Side-chain swaps in a nanobody directed at a SHOCT domain-containing protein

Target, a SHOCT domain-containing protein from the TACK group (possibly a single domain): MPYKIYFYLSQDELSNKLLKILDELIKDVRNKSKISSRDIWPASAVTNVKIFLSSVLGGREELECEIWTTLREHEEGMKRRFGLTSLPAVRIGEKIFTGLSTLEIASDLHSLLTSTANITGEQILYHLAATAQRIVEKDLKKEVEVKEISESNILKASINERVAKLDKLLKEGKIDEETYKKMKRLYEELLGKSP

Starting nanobody, numbered sequentially like the target: QVQLVESGGGLVQAGGSLRLSCAASGRTSSLGLMGWFRQAPGKERESVAAINLGEGDTHYADSVKGRFTISRDNSKNTVYLQMNSLKPEDTAVYYCAASNSAILVPYGWYDYWGQGTQVTVSS

Modelled complex:
Amino acid sequence: MPYKIYFYLSQDELSNKLLKILDELIKDVRNKSKISSRDIWPASAVTNVKIFLSSVLGGREELECEIWTTLREHEEGMKRRFGLTSLPAVRIGEKIFTGLSTLEIASDLHSLLTSTANITGEQILYHLAATAQRIVEKDLKKEVEVKEISESNILKASINERVAKLDKLLKEGKIDEETYKKMKRLYEELLGKSP
Amino acid sequence: QVQLVESGGGLVQAGGSLRLSCAASGRTSSLGLMGWFRQAPGKERESVAAINLGEGDTHYADSVKGRFTISRDNSKNTVYLQMNSLKPEDTAVYYCAASNSAILVPYGWYDYWGQGTQVTVSS
């Protein structure tokens, strides 16, 4: 069975940022993916990105990203159809994430797909599950201690964690030095460290 | 930054054919998607067809499948809409639109629009 991640976007600022991340992801996996799209009249579209990866069991495995976009005036219909509380949203299995978490998940997926030459579908899902678990744990802490966190600060924390993962992957021989340097430079640019 | 110019509209009898063209100019290298939309008087603008400029995937509204074909030239940011077996219900202003997005999006997400070309199908 293919592994599947769902993205649900509207026309708000956060959805626009999410779309930019997904567009870059699609560009970077174009040579190992298949894309199909259709309109869902009157106000939505859906795109399926099937990314072909290796498997630890041998052969080829699919990771599918299903990306829904909708017009602002039709957000309530989409939320009702898919059981969402707000947009944008990301669904991984039974868990639904909203708000700034959607950017973190998409950025993490992008980095995983580009940072390891032979990453398997199992490894991607394992790392995404770890990301999702960390987000859940962080949200539980926020319910006890209320604090307003800027979108930029949450993105920085997620990027720093990805840099630490790059260090570990290099140490374990799962990525080469050229890939490590390239991804580290990208993360430093996102953090504003390449003035 | 990107300009779109449609051509090829006109008056045609039911059962006839027309071919619309849309030429994109300006900063076209960032475009990921081009498409055709239409609006009949008193109705909302609706999607007709779209083409992904990277892989060439095409998309069609159910009402035009099998009758309309979207295509592009190899070397230019020009897309075509071949409209066959035209019906009076196809009468509308047809708009070319383009987006930097790599995925299909509904009409409100398209950044660049042409002026439109009238297609009228008489019975």

All structures and binding effects described here come from computation rather than measurement.

(1) Swapping glutamate 55 to threonine and aspartate 57 to tyrosine in CDR2 is predicted to reduce affinity relative to the parent sequence, here the starting nanobody. Thr55 lies against target Arg30, as Glu55 does. Asp57 has no stable contact, and Tyr57 only grazes target Ile35, Ser36 and Ser37. Removing negative charge near the arginine may cost more than the new ring returns. Neither swap is kept.

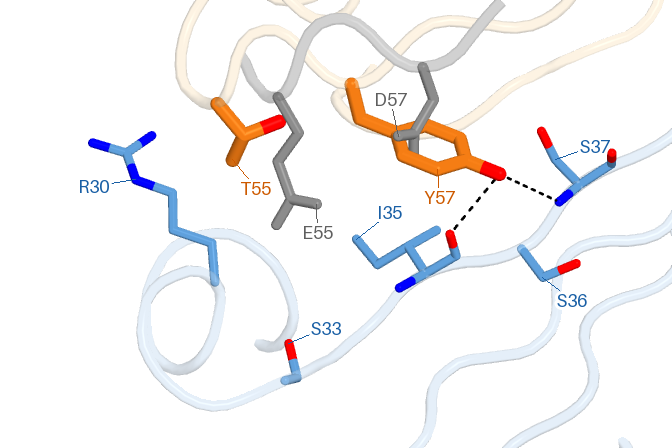
Glutamate 55 to threonine and aspartate 57 to tyrosine near target Arg30, Ile35 and Ser37, with old side chains gray, new ones orange and target residues blue. The close-ups each come from a single predicted structure, whose polar contacts are dashed; the description keeps to bonds found in a majority of the models.

(2) Calculations indicate that tyrosine 107 to aspartate with glycine 108 to valine, both in CDR3, strongly disfavors complex formation. In the parent sequence, Tyr107 rests against target Leu71 and the Gly108 backbone hydrogen-bonds to target Gln11. The design cannot be placed reliably on the target, so contacts cannot explain the loss, and it is discarded.

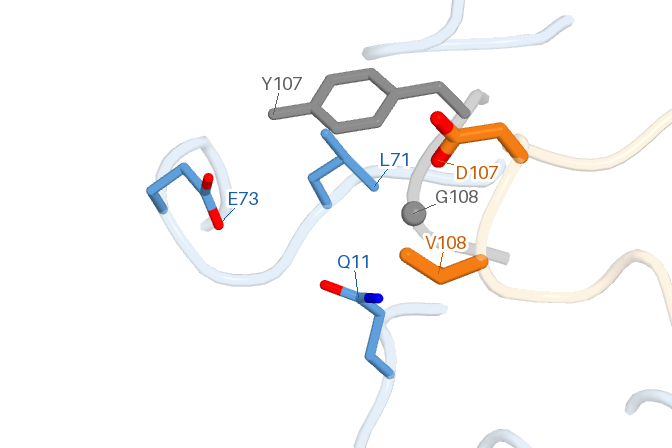
Tyrosine 107 to aspartate and glycine 108 to valine, with target Gln11, Leu71 and Glu73.

(3) For serine 101 to valine with alanine 102 to serine in CDR3, the prediction is a large gain in affinity. Ser101 only brushes Leu19 and Asp23 on a target helix, whereas Val101 sits against both. Ser102 retains the backbone hydrogen bond to target Asp23 and adds another through its hydroxyl. Better nonpolar cover and the added bond may each help, although binder Ile103 loses contact with target Ile67. This design becomes the parent sequence.

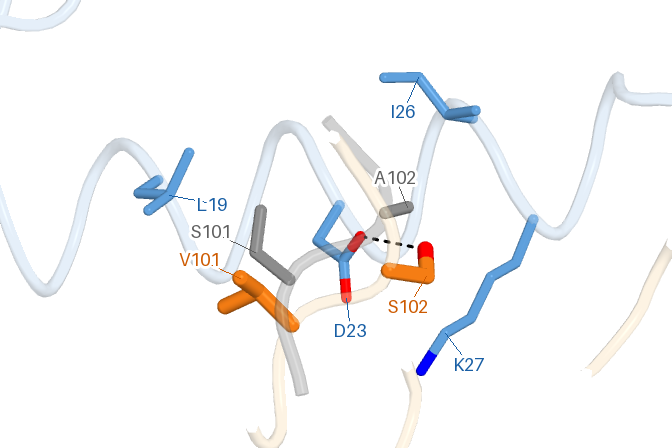
Serine 101 to valine and alanine 102 to serine, with target Leu19, Asp23, Ile26 and Lys27.

(4) The design with valine 101 to proline and leucine 104 to arginine, both in CDR3, shows much poorer predicted binding. Pro101 leaves target Leu19 and scarcely reaches Asp23. Arg104 keeps the leucine's contacts with target Ser37 and Arg38 and forms a salt bridge with Asp39. However, the nanobody shifts, and its Ser47 and Glu55 lose their target contacts. The salt bridge apparently cannot offset these changes, and the parent sequence stands.

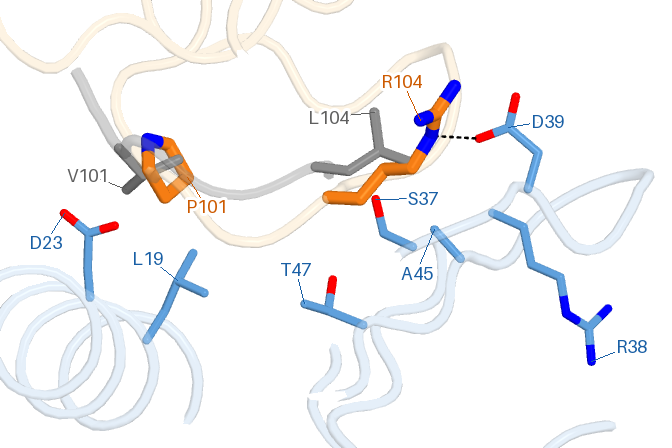
Valine 101 to proline and leucine 104 to arginine, with target Leu19, Asp23, Ser37 and Asp39.

(5) Following asparagine 100 to glutamine and leucine 104 to tyrosine in CDR3, the nanobody is expected to bind more strongly. Position 100 remains marginal to target Asp23. Tyr104 preserves the backbone hydrogen bond to target Thr47, lies across Ser37, Asp39 and Thr47, and hydrogen-bonds to Asp39. Binder His59 gains hydrogen bonds to target Ser37 and Asp39, while framework Ser47 loses its bond to Asp39. A ring bearing a hydroxyl plausibly suits these polar strands better than leucine. Both swaps are carried forward.

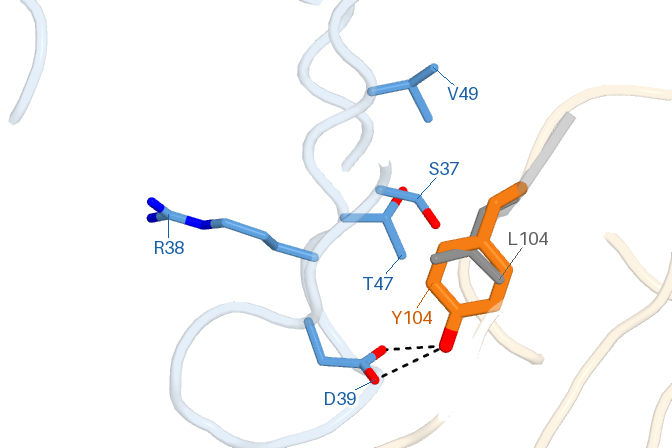
Leucine 104 to tyrosine, with target Ser37, Arg38, Asp39 and Thr47.

(6) For glutamate 55 to phenylalanine in CDR2 with tryptophan 109 to tyrosine in CDR3, the computed call is improved binding. Phe55 maintains the contact with target Arg30, where an aromatic face can interact with the positive charge. Tyr109 gives up the tryptophan's contact with target Asn16 but keeps Gln11, Leu19 and Thr69, adds Leu71, and hydrogen-bonds to the backbone of Ser10 and Thr70. Binder Gly108 also regains its bond to target Gln11. Either swap could supply the gain, and both enter the parent sequence.

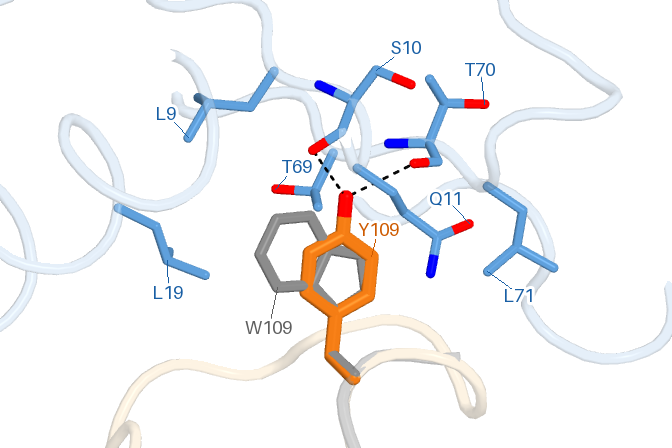
Tryptophan 109 to tyrosine, with target Ser10, Gln11, Leu19, Thr70 and Leu71.

(7) Swapping aspartate 57 to glutamine and tyrosine 107 to leucine is predicted to reduce affinity. In the parent sequence, Asp57 now forms a salt bridge with target Arg30; neutral Gln57 instead touches target Ile35 and hydrogen-bonds to its backbone. Leu107 trades the tyrosine's contact with target Leu71 for a backbone bond to Ser44, and binder Gly108 releases target Gln11. The new bonds seem insufficient compensation, and the design is dropped.

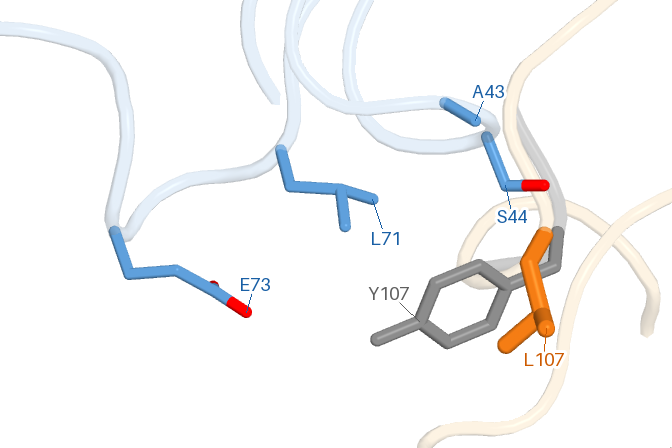
Tyrosine 107 to leucine, with target Ser44 and Leu71.

(8) Calculations indicate that valine 101 to serine with glycine 108 to isoleucine strongly disfavors the complex. The swaps remove the nonpolar group covering target Leu19 and put a branched side chain where the binder backbone meets target Gln11. No dependable binding arrangement emerges, leaving the cause unresolved. The parent sequence is retained.

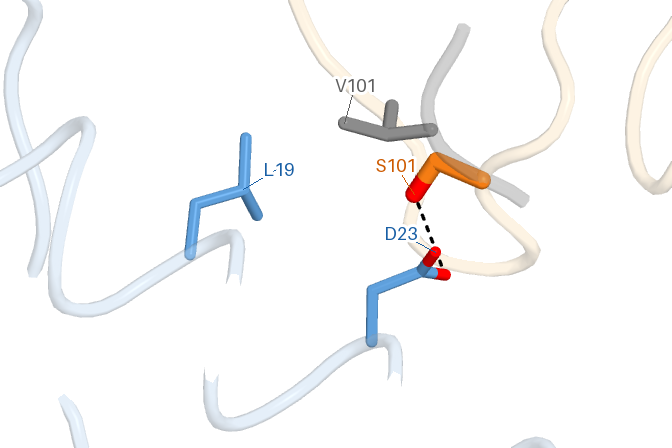
Valine 101 to serine, with target Leu19 and Asp23.

(9) For threonine 58 to alanine in CDR2 with serine 102 to arginine, the prediction is a loss of affinity. Ala58 gives up a faint contact with target Ser37. Arg102 keeps the backbone bond to target Asp23, adds a salt bridge to it and lies against Lys27. Elsewhere, binder Tyr104 and Pro106 lose side-chain contact with target Thr47. This loosening, or the like charge of Lys27, may outweigh the salt bridge. Neither swap is kept.

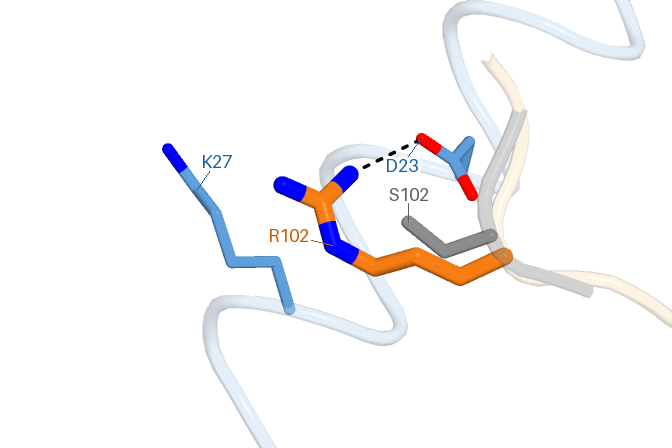
Serine 102 to arginine, with target Asp23 and Lys27.

(10) The design with isoleucine 103 to threonine and tyrosine 109 to glutamine shows much poorer predicted binding. Ile103, in CDR3, contacts the target's hydrophobic Leu19, Ile26 and Ile67; Thr103 retains only Leu19 among these, though it adds a hydrogen bond to Asp23. Gln109 still reaches target Ser10 and Gln11 but loses Leu19, Thr69, Thr70 and Leu71. Both swaps shed nonpolar contact, the likely cost, and both are discarded.

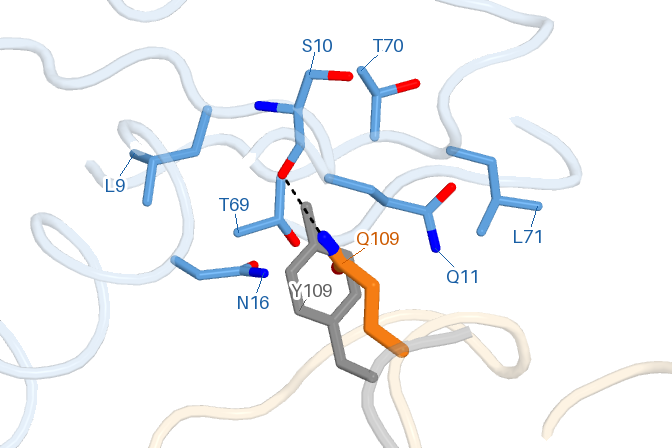
Tyrosine 109 to glutamine, with target Ser10, Gln11, Thr69 and Leu71.

(11) Following proline 106 to alanine and glycine 108 to tryptophan, the nanobody is expected to bind far more weakly. The Pro106 ring in CDR3 nestles among target Ala45 to Thr47 and Thr69 to Leu71, whereas Ala106 only skims Ala45 and Thr69. Trp108 spreads over target Gln11, Ala43 and Thr69 to Leu71, but the glycine's backbone bond disappears. Added bulk seemingly cannot replace the original loop's close fit, and the parent sequence stands.

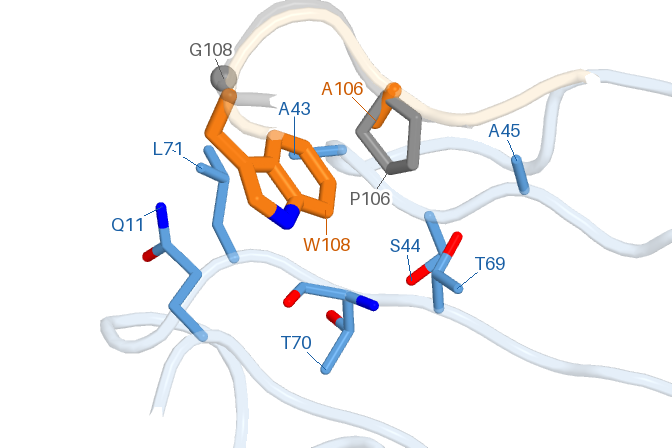
Proline 106 to alanine and glycine 108 to tryptophan, with target Gln11, Ala45, Thr69 and Leu71.

(12) For serine 102 to lysine with proline 106 to histidine, the computed call is greatly weakened binding. The swaps bring a long, positive side chain toward target Asp23 and a larger, polar ring into the proline's niche. The modelled placement is too uncertain to show which is responsible, and the design is dropped.

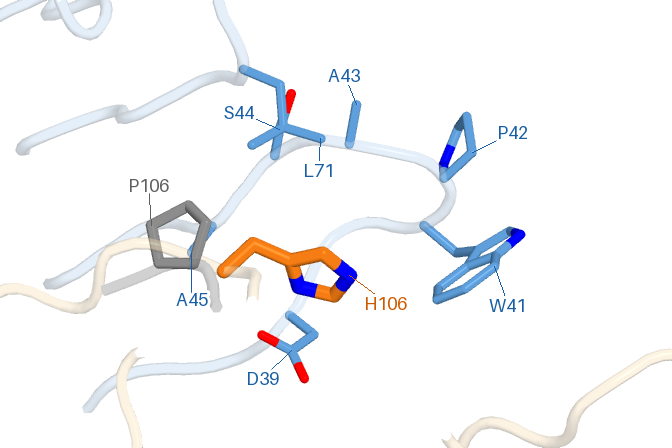
Proline 106 to histidine, with target Ala43, Ser44, Ala45 and Leu71.

(13) Swapping valine 105 to leucine and glycine 108 to serine in CDR3 is predicted to reduce affinity sharply. Leu105 turns the valine's glancing contact with target Leu19 into a fuller one. Ser108 bonds to target Gln11 through its side chain in place of the backbone, and binder Ile103 loses its backbone bond to target Asp23. These modest changes do not readily explain so large a loss, though the loop may be strained. Neither swap is kept.

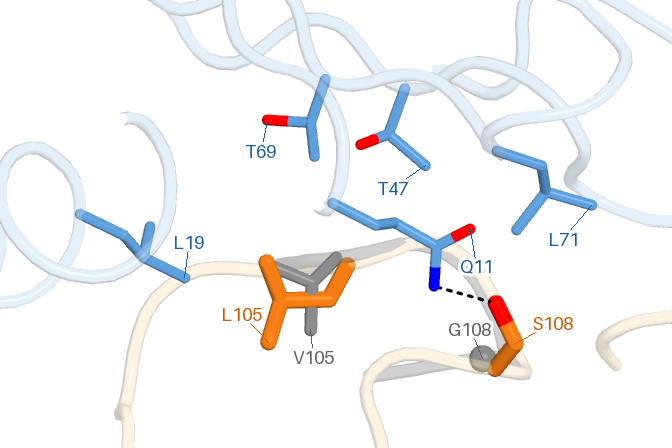
Valine 105 to leucine and glycine 108 to serine, with target Gln11 and Leu19.

(14) Calculations indicate that tyrosine 104 to arginine with glycine 108 to lysine strongly disfavors the complex. Arg104 forms a salt bridge with target Asp39 but loses the ring's packing, and binder His59 leaves target Ser37 and Arg38. Lys108 touches target Leu71 and pairs with Glu73, forfeiting the backbone bond to Gln11. Exposed charge pairs may be worth less than the fit they displace. The parent sequence is retained.

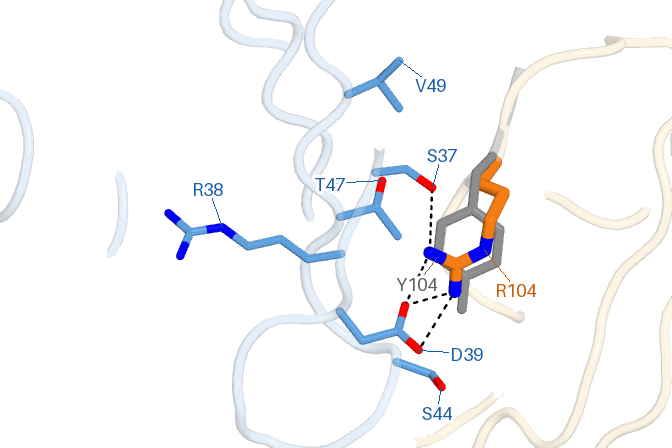
Tyrosine 104 to arginine, with target Ser37, Asp39 and Thr47.

(15) For phenylalanine 55 to aspartate with tyrosine 109 to tryptophan, the prediction is a loss of affinity. Despite its complementary charge, short Asp55 hardly reaches target Arg30. Trp109 extends to target Ser15 and Asn16 but lacks the tyrosine's Leu71 contact and bonds to the Ser10 and Thr70 backbone. The result agrees with design 6, again without separating the two positions, and the swaps are discarded.

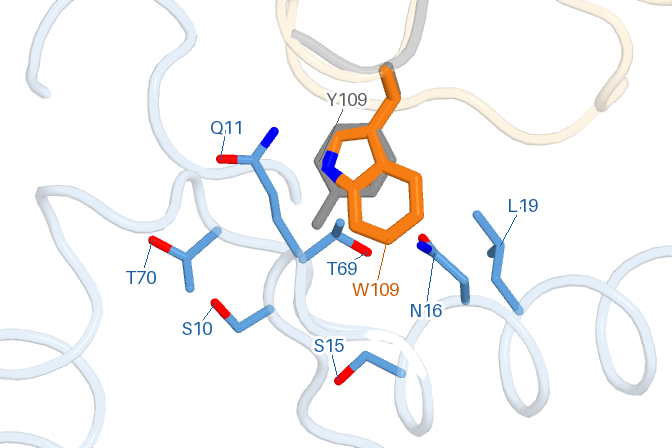
Tyrosine 109 to tryptophan, with target Ser10, Ser15, Asn16 and Thr70.

(16) The design with proline 106 to valine and glycine 108 to phenylalanine shows much poorer predicted binding. Val106 keeps much of the proline's site and adds a backbone bond to target Thr69, but loses Val46 and Thr47. Phe108 leans on target Gln11 without the glycine's hydrogen bond. Binder Asp57 and Ile103 also lose their respective bonds to target Arg30 and Asp23, suggesting that altered loop geometry spreads across the interface. The parent sequence stands.

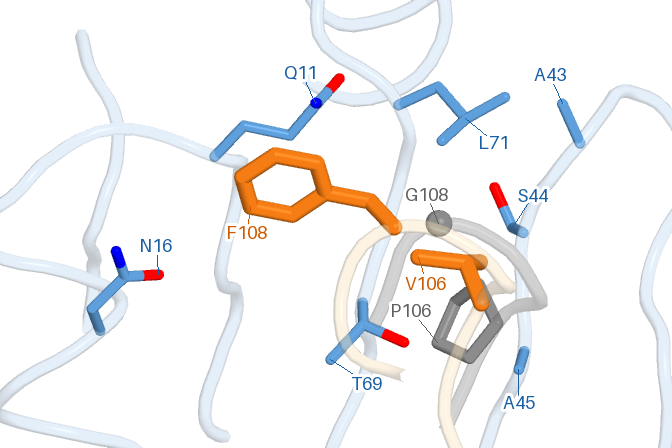
Proline 106 to valine and glycine 108 to phenylalanine, with target Gln11, Ser44, Ala45 and Thr69.

(17) Following valine 101 to isoleucine and tyrosine 109 to lysine, the nanobody is expected to bind far more weakly. Ile101 keeps target Leu19 and adds Asp23, but Lys109 retains only a faint contact with target Gln11. The nanobody shifts, breaking the salt bridge from its Asp57 to target Arg30. Loss of the aromatic ring is the likelier cause, though it is not isolated. Neither swap is kept.

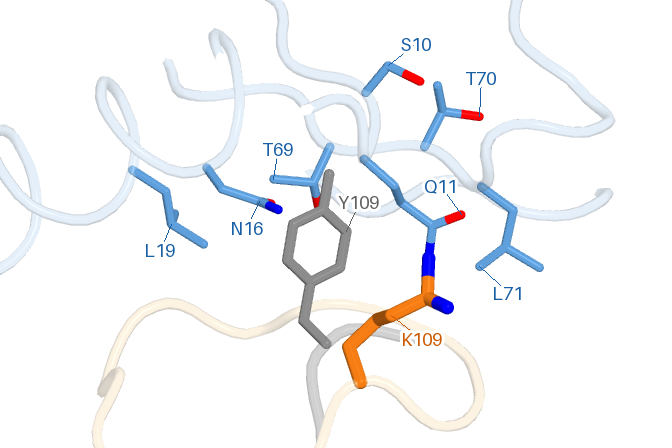
Lysine replacing tyrosine 109, with target Ser10, Gln11, Leu19 and Leu71.

Design 6 is the best overall, with a confidently modelled interface and much stronger predicted binding than the starting nanobody. It carries Phe55, Gln100, Val101, Ser102, Tyr104 and Tyr109.

Final sequence: QVQLVESGGGLVQAGGSLRLSCAASGRTSSLGLMGWFRQAPGKERESVAAINLGFGDTHYADSVKGRFTISRDNSKNTVYLQMNSLKPEDTAVYYCAASQVSIYVPYGYYDYWGQGTQVTVSS

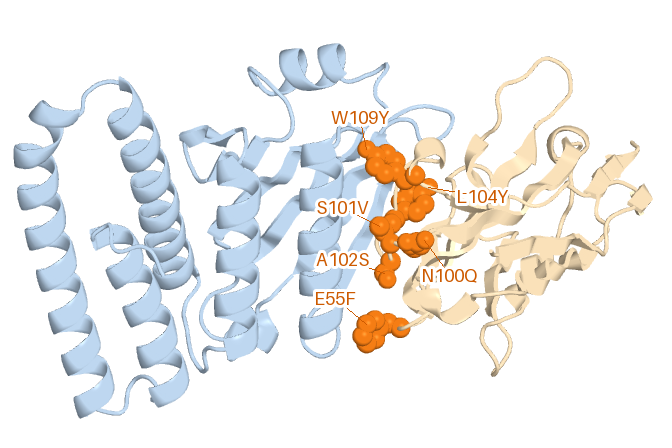
The final complex, with the target pale blue, the nanobody pale orange and side chains that differ from the start as orange spheres.

Because swaps are paired, preferences at single positions remain inferences. The predictions favor an interface carried by CDR3: nonpolar Val101 and Ile103 over the target's Leu19 patch, a small residue at 102 beside target Asp23, Tyr104 across target Ser37, Asp39 and Thr47, and Pro106 between target Ala45 and Thr69. They also favor Tyr107 against target Leu71, glycine at 108, and a tyrosine at 109 that both covers target Leu19 and bonds to the target backbone. In CDR2, aromatic Phe55 and acidic Asp57 suit target Arg30, while His59 bonds to target Ser37 and Asp39.

The predictions disfavor replacing Pro106 or Gly108, making 103 polar, removing the ring at 109, and placing long positive side chains at 102 or 104, even where these form salt bridges.